The starting design is a 118-residue nanobody that sits across helices, strands and loops of its target, a microcin J25-processing protein McjB C-terminal domain-containing protein from Actinomycetes.

Target sequence: MVSVPVALGERARLSFAERCAALGCAAVARVLVSRSPRTLCRVLEAVRRGARPATEPQAARARHAVVTVSVRCAGNGCLQRSVATVLLCRLRGRWPQWCTGVRTEPFRAHAWVAVDGRPVGEPDDTRLYRPLLRVPR

Starting nanobody: EVQLVESGGGLVQPGGSLTLSCAASGFPFSRYANAWYRQAPGKKRELVAGVPIFDGPRYMDSVKGRFTISRDNAKNSVYLQMNSLRAEDTAVYYCAAISIDDGEIEYWGQGTLVTVSS

The two are predicted to dock like this:
């Protein structure tokens, strides 16, 4: 984070339009993750249609925007975070890989966004999750 | 109130079969992944099989091909079909529910005993 000369916080680095788009995507994602897993996957596959592949910087910026505007997405809400991130990428005409996965020791589930198989903005131990579901482009 | 209730345990001879059931109530079942764990005397509790929300099941190596985990969302139930049972499968079997929000086990059942003895 920039230190002394910047009077504005992290939120000021996102444009108003970008902040609104991220909030909208987080809200839509909250609704989508309340649906059955089958419905969620079908909706994401439909929404992806026609999008170009996202680059790693594009996915990273979308993820950053989502976690900046939503406390739930910044915290433990990995499913909502991942869905909001792909929706924001889609508003920009792009689509990263949407992934879910599990690890067995301990048994945990996770959801994230990847580009060329590489998780974006995730802890290093995300590599221990074996992907079980992707919505690629 | 949240409950996970296991049933179907019992005494069975080697090579036999059992079906374990786990009935869930008090939470939106379709929004949780499920797993079966087991704990043999003197051993750590270990994962046997898991069924993630968005994909197919996972099994520990020693039970692959013998055990099948399945779920029935209409009945809010998870099953473990255990075939070709061996003495080393003797354990208390626990049902677990894994939260979609943080991916961690949120609820455990009380367990059902499976004894495989000749």
């Amino acid at each position: 984070m920039v230190s002394v000369p910047v009077a504005l916080g992290e939120r000021a680095r996102l444009s108003f339009a970008e902040r609104c788009a991220a909030l909208g995507c987080a809200a839509v994602a909250r609704v989508l993750v309340s649906r059955s897993p089958r419905t969620l996957c079908r909706v994401l596959e439909a929404v992806r249609r026609g999008a170009r592949p996202a680059t790693e910087p594009q996915a990273a910026r979308a993820r950053h925007a989502v976690v900046t505007v939503s406390v739930r997405c910044a915290g433990n809400g990995c499913l909502q975070r991942s869905v909001a991130t792909v929706l924001l990428c889609r508003l920009r005409g792009r689509w990263p890989q949407w992934c879910t996965g599990v690890r067995t020791e301990p048994f945990r589930a996770h959801a994230w966004v990847a580009v060329d198989g590489r998780p974006v903005g995730e802890p290093d131990d995300t590599r221990l999750y074996r992907p079980l579901l992707r919505v690629p482009r | 109130e949240v409950q996970l209730v296991e049933s179907g345990g019992g005494l069975v001879q080697p090579g036999g079969s059992l079906t374990l059931s786990c009935a869930a109530s008090g939470f939106p079942f379709s929004r949780y992944a499920n797993a079966w764990y087991r704990q043999a005397p003197g051993k750590k509790r270990e994962l046997v099989a898991g069924v993630p929300i968005f994909d197919g099941p996972r099994y520990m190596d020693s039970v692959k091909g013998r055990f099948t985990i399945s779920r029935d969302n209409a009945k809010n139930s998870v099953y473990l079909q255990m075939n070709s049972l061996r003495a080393e499968d003797t354990a208390v079997y626990y049902c677990a529910a894994i939260s979609i929000d943080d991916g961690e086990i949120e609820y455990w059942g009380q367990g059902t005993l499976v004894t495989v003895s000749s």

All structures and outcomes here are computed rather than measured, and real binding may differ. Residues are numbered sequentially, not by an antibody scheme.

The binder's Ala35, Tyr37, Leu47 and Ile98 gather around target Phe107. In CDR2, Phe54 lies on a hydrophobic patch that includes target Pro37, Cys41 and Trp98. CDR1 meets target Val33 and Ser34, while CDR3 reaches target Asn76, Leu79, Arg108 and Ala109. Each round is compared with the parent, the best design so far.

In round 1, the binder carrying p.Arg31His is computed to bind more favorably than the parent. Both side chains rest against target Ser34, but whereas the CDR1 arginine hydrogen-bonds to the backbone of target Val33, histidine also bonds to that of Ser34 and Arg35. The compact ring plausibly fits this stretch better. Although binder Arg58 loses its packing against target Arg130, His31 is carried forward.

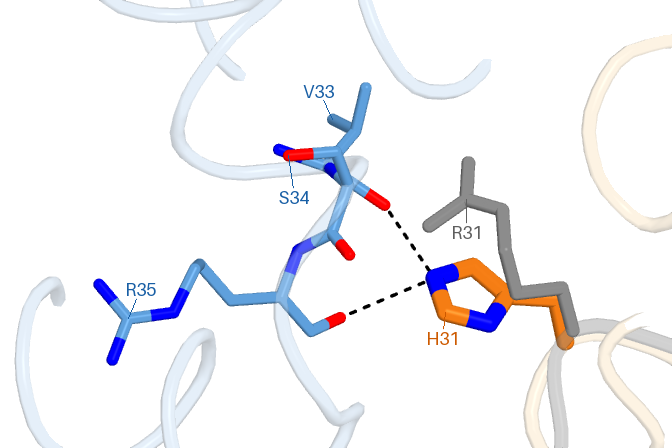
The p.Arg31His site with target Val33, Ser34 and Arg35, showing the old side chain in gray, the new in orange and target residues in blue. Only one of the repeated predictions is pictured each time, with dashes for its possible hydrogen bonds; the text follows the consensus of the predictions, so the two can differ.

In round 2, predicted binding after p.Ile98Ala is much weaker. The CDR3 isoleucine lies against target Phe107, and with alanine the binder cannot be placed reliably. A methyl group is probably too short to support the aromatic ring.

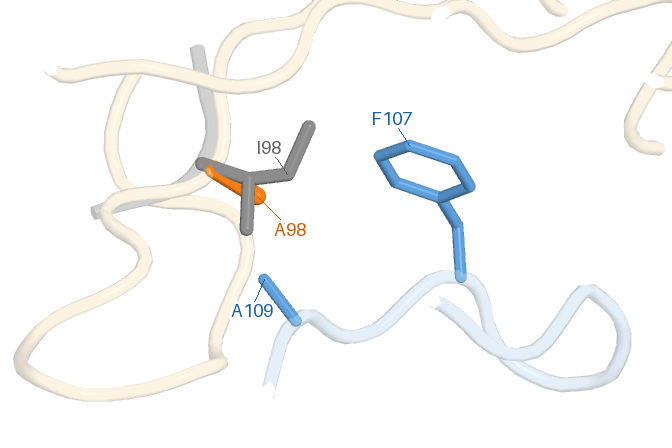
The p.Ile98Ala site with target Phe107 and Ala109.

Versus the parent, the p.Gly50Arg/p.Val51Leu variant of round 3 is expected to be a far weaker binder. Both original CDR2 residues only graze target Phe107, and the variant has no dependable binding arrangement. Added bulk may crowd this region, but neither replacement can be blamed individually.

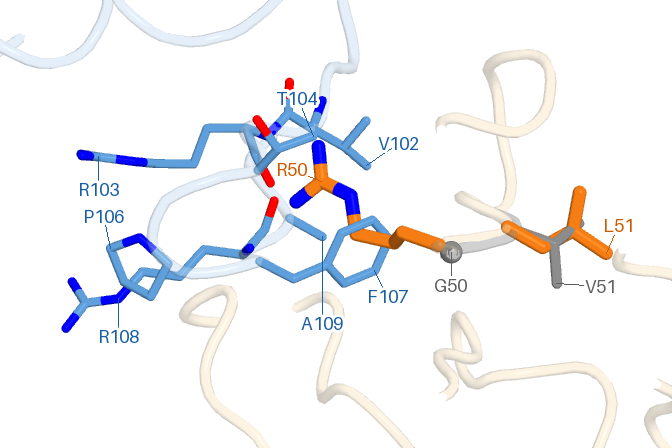
The p.Gly50Arg/p.Val51Leu variant laid onto the parent's pose, with target residues including Val102, Thr104 and Phe107.

The p.Ala35Pro/p.Asp101Asn variant of round 4 is predicted to show much weaker binding than the parent. Binder Ala35 originally touches target Phe107, while Asp101 in CDR3 forms a salt bridge with target Arg72 and a backbone hydrogen bond with target Cys78. No convincing complex emerges for the variant. Proline might distort the backbone, although this round does not separate the two changes.

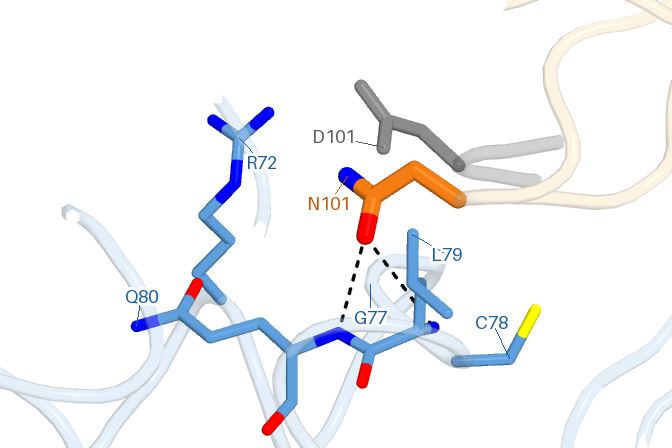
The p.Asp101Asn site with target residues including Arg72, Cys78 and Leu79.

In round 5, the modelled p.Asp102Thr variant seems to bind more strongly than the parent. Either residue at this CDR3 position leans on target Asn76, so the contacts do not explain the gain. Thr102 joins His31 in the parent.

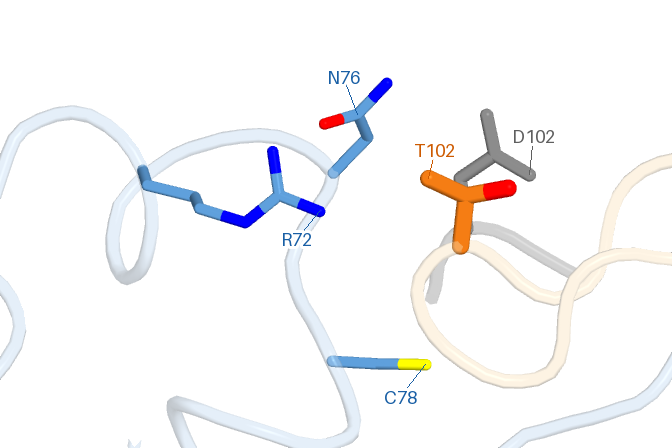
The p.Asp102Thr site with target Arg72, Asn76 and Cys78.

Computationally, the binder carrying p.Ser30Ile in round 6 binds comparably to the parent. The CDR1 serine skims target Pro37, whereas isoleucine settles against target Ser36. Binder His31 meanwhile loses its hydrogen bond to target Val33, perhaps offsetting the new contact. The parent is unchanged.

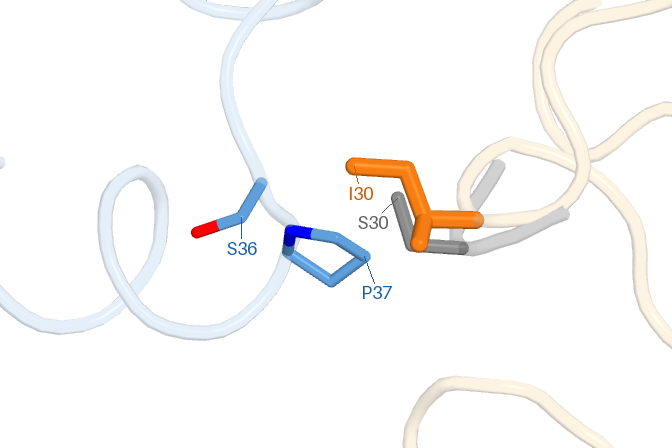
The p.Ser30Ile site with target Ser36 and Pro37.

In round 7, computed binding after p.Asp55Leu is far weaker. The CDR2 aspartate contacts target Leu132, which might seem to invite a hydrophobic partner, yet leucine leaves the binder's placement uncertain. The aspartate's charge or its influence on loop shape may matter more.

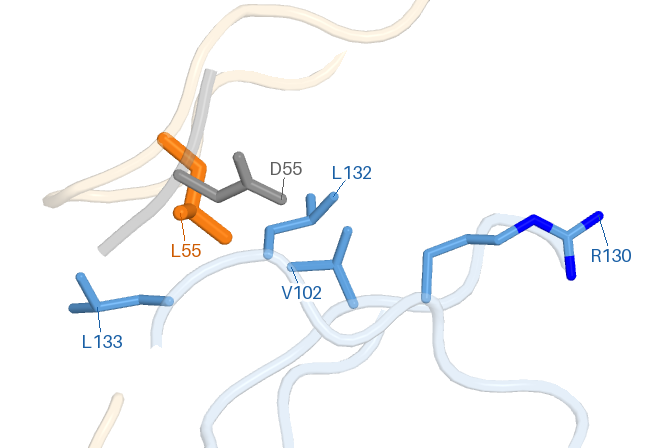
The p.Asp55Leu site with target Val102, Arg130, Leu132 and Leu133.

Against the parent, the p.Gly50Tyr variant of round 8 is predicted to be much the weaker binder. Where glycine scarcely reaches target Phe107, tyrosine presses against target Val102, Thr104 and Phe107. Binder Phe54 gains contact with target Leu40 and Leu79, and binder Thr102 a backbone hydrogen bond to target Arg108. However, binder Ala35 parts from target Phe107, and binder His31 loses its bond to target Arg35. The large ring may displace a better fit, consistent with the crowding suspected in round 3.

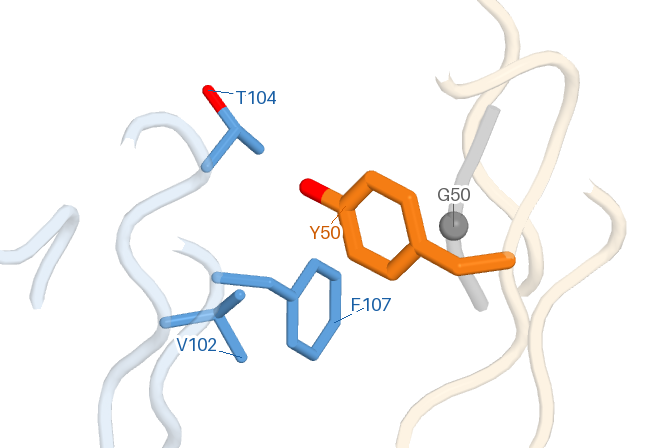
The p.Gly50Tyr site with target Val102, Thr104 and Phe107.

The p.Ser30Val variant of round 9 is expected to bind on par with the parent. Like serine, valine only brushes target Pro37, and the bond from binder His31 to target Val33 again disappears. Position 30 appears tolerant, but valine is not retained.

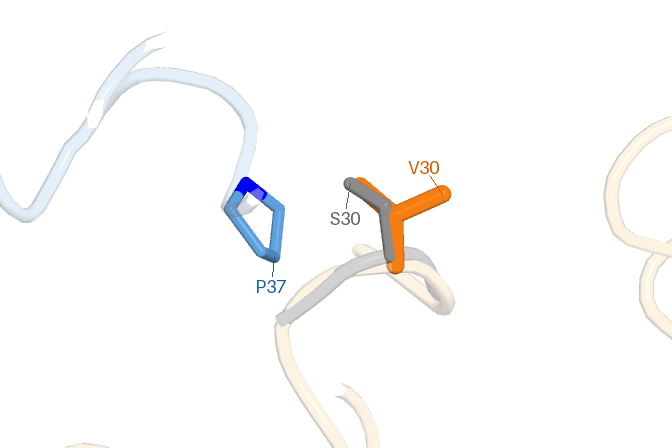
The p.Ser30Val site with target Pro37.

In round 10, the prediction suggests that p.Gly103Ala binds far less strongly than the parent. This CDR3 glycine makes a backbone-to-backbone hydrogen bond with target Ala109, and the variant yields no trustworthy complex. Such close pairing may require glycine's small size or conformational freedom.

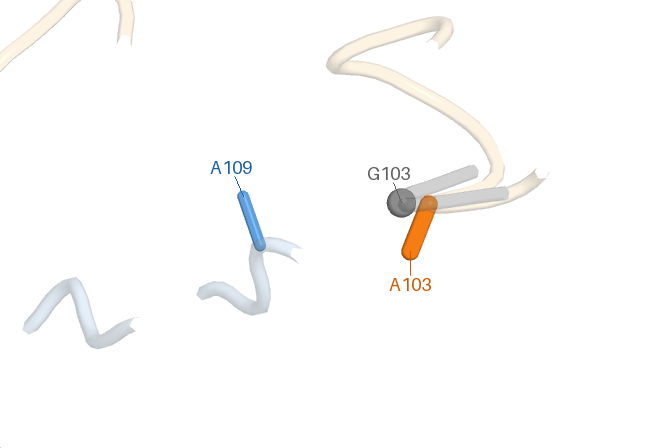
The p.Gly103Ala site with target Ala109.

In round 11, the binder carrying p.Ser30Ile/p.Asp101Asn is computed to bind more favorably than the parent. Binder Ile30 again meets target Ser36, and binder His31 releases target Val33. Asn101 keeps the aspartate's backbone hydrogen bonds with target Cys78 and Leu79 but gives up the salt bridge to target Arg72. Since p.Ser30Ile alone makes little difference to the same parent, the gain probably involves Asn101, alone or with Ile30, though the contacts do not show why. The result also casts suspicion on proline in round 4. Both replacements are carried forward.

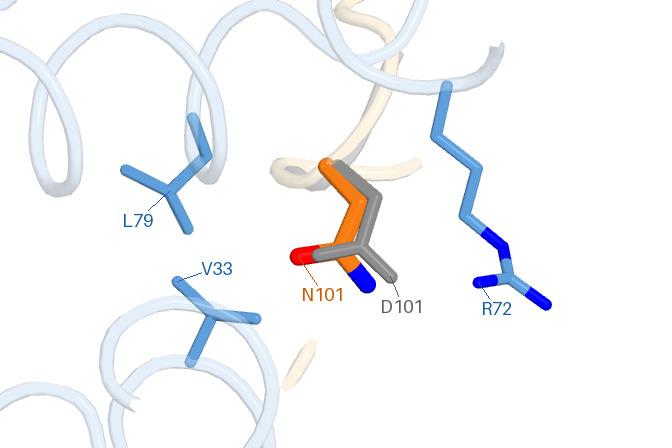
The p.Asp101Asn site with target Val33, Arg72 and Leu79.

In round 12, modelled binding after p.Arg58Asp is much weaker. The CDR2 arginine lies against target Val102 and Arg130, despite sharing the latter's positive charge. Aspartate contacts target Thr104 instead, while binder Pro52 and Met60 lose target Phe107 and Thr104, respectively. The long side chain's packing apparently outweighs any charge repulsion.

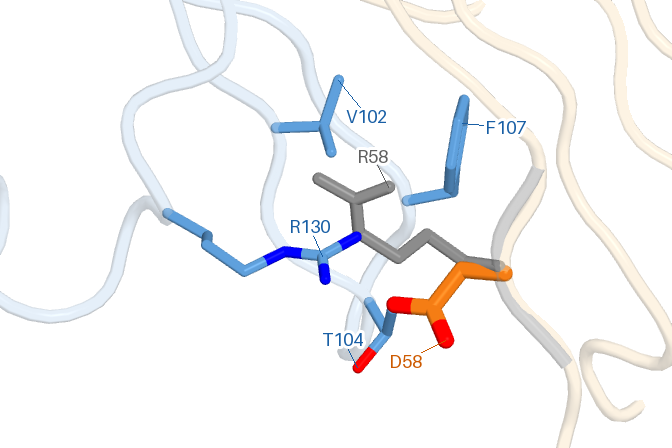
The p.Arg58Asp site with target Val102, Thr104, Phe107 and Arg130.

Versus the parent, the p.Ala33Asn variant of round 13 is expected to be the weaker binder. The CDR1 alanine grazes target Phe107. Asparagine makes only glancing contact with target Val102, Phe107 and Ala109, and binder Met60 leaves target Thr104. A polar amide may be poorly accommodated among these nonpolar side chains.

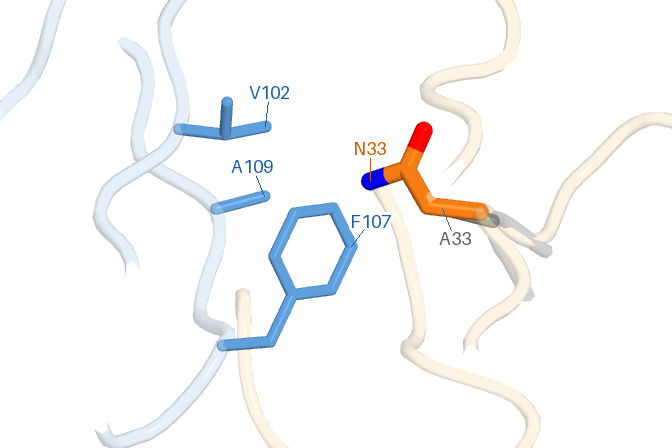
The p.Ala33Asn site with target Val102, Phe107 and Ala109.

The p.Asp55Arg variant of round 14 is predicted to show far weaker binding than the parent. In this parent, binder Asp55 touches target Leu132 and forms a salt bridge with target Arg130. Arginine forfeits the bridge, though it bonds to the backbone of target Leu132 and contacts both Leu132 and Leu133. Binder Pro52 and Phe54 also gain contact with this leucine pair, but Pro52 loses target Phe107 and binder Met60 loses target Thr104. Together with round 7, this suggests that a short acidic residue suits position 55.

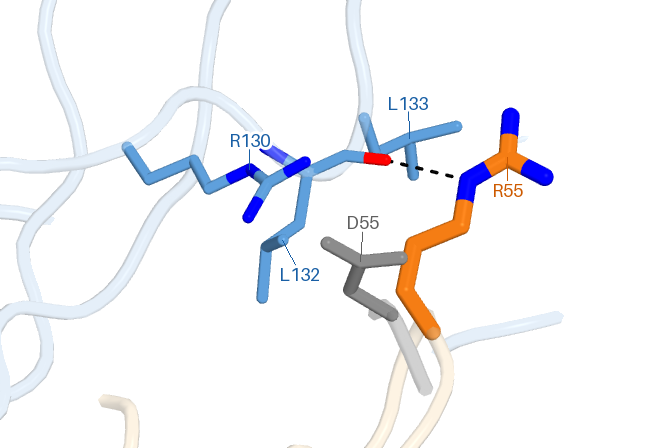
The p.Asp55Arg site with target Arg130, Leu132 and Leu133.

In round 15, the modelled p.His31Val/p.Ala35Ile variant seems to bind much less strongly than the parent. Its position on the target is unresolved. Valine cannot supply histidine's side-chain hydrogen bonds to target Ser34 and Arg35, and isoleucine may crowd target Phe107, so either CDR1 change could be responsible.

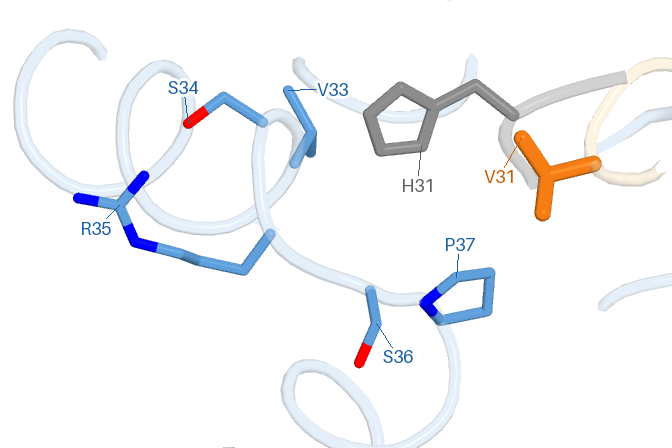
The p.His31Val site, with the variant laid onto the parent's pose, beside target Val33 through Pro37.

Computationally, the binder carrying p.Pro52Tyr in round 16 binds less favorably than the parent. The CDR2 proline contacts target Val102 and Phe107. Tyrosine keeps Val102 but exchanges Phe107 for target Ala109, and binder Met60 loses target Thr104. The compact, rigid proline probably fits this space better.

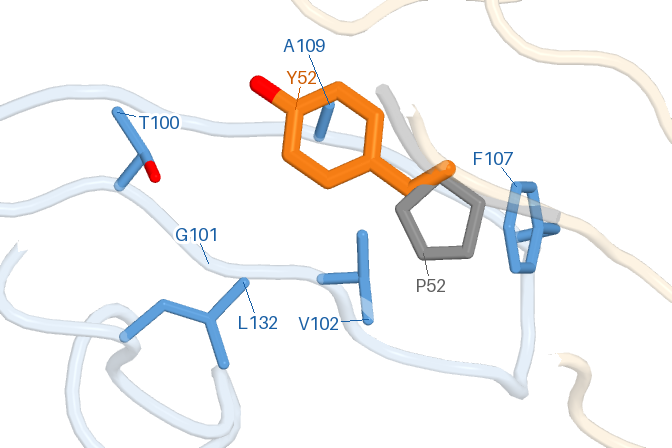
The p.Pro52Tyr site with target residues including Val102, Phe107 and Ala109.

The best design overall is that of round 11, which carries p.Ser30Ile/p.Arg31His/p.Asp101Asn/p.Asp102Thr. Its interface is modelled with confidence, and its predicted binding is far better than that of the starting design.

Final nanobody: EVQLVESGGGLVQPGGSLTLSCAASGFPFIHYANAWYRQAPGKKRELVAGVPIFDGPRYMDSVKGRFTISRDNAKNSVYLQMNSLRAEDTAVYYCAAISINTGEIEYWGQGTLVTVSS

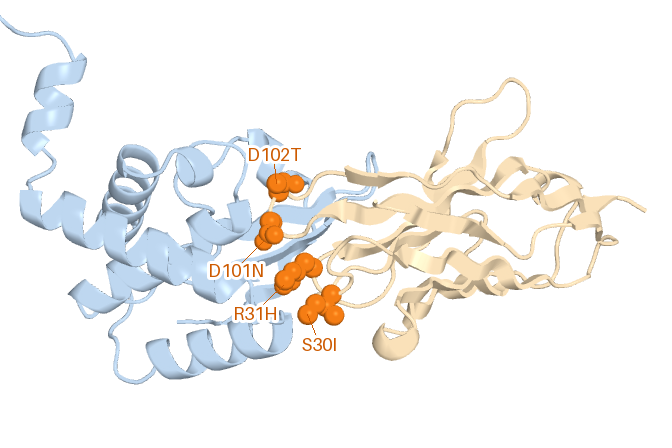
The whole final complex, with the target in pale blue, the binder in pale orange and side chains that differ from the start as orange spheres.

For this target, the predictions favor a binder that encloses target Phe107 with a small Ala35, a compact Pro52 and the larger aliphatic Leu47 and Ile98, while Tyr37 hydrogen-bonds to its backbone. The binder's Ile53 and Phe54 cover the hydrophobic surface around target Pro37, although these, like Tyr37 and Leu47, are never varied. Near target Arg130, the preferred binder residues are the acidic Asp55 and the long Arg58. Hydrogen bonds to the target backbone complete the interface, through the binder's His31 ring and the main chain of Asn101 and Gly103. Neutral polar residues are favored at binder positions 101 and 102, and position 30 accepts serine or a branched hydrophobic residue.

The predictions disfavor enlarging the binder's Ala33, Gly50, Pro52 or Gly103, trimming Ile98, making Asp55 hydrophobic, or reversing the charge at position 55 or 58. Extra contacts elsewhere do not appear to compensate for disturbing the fit around target Phe107.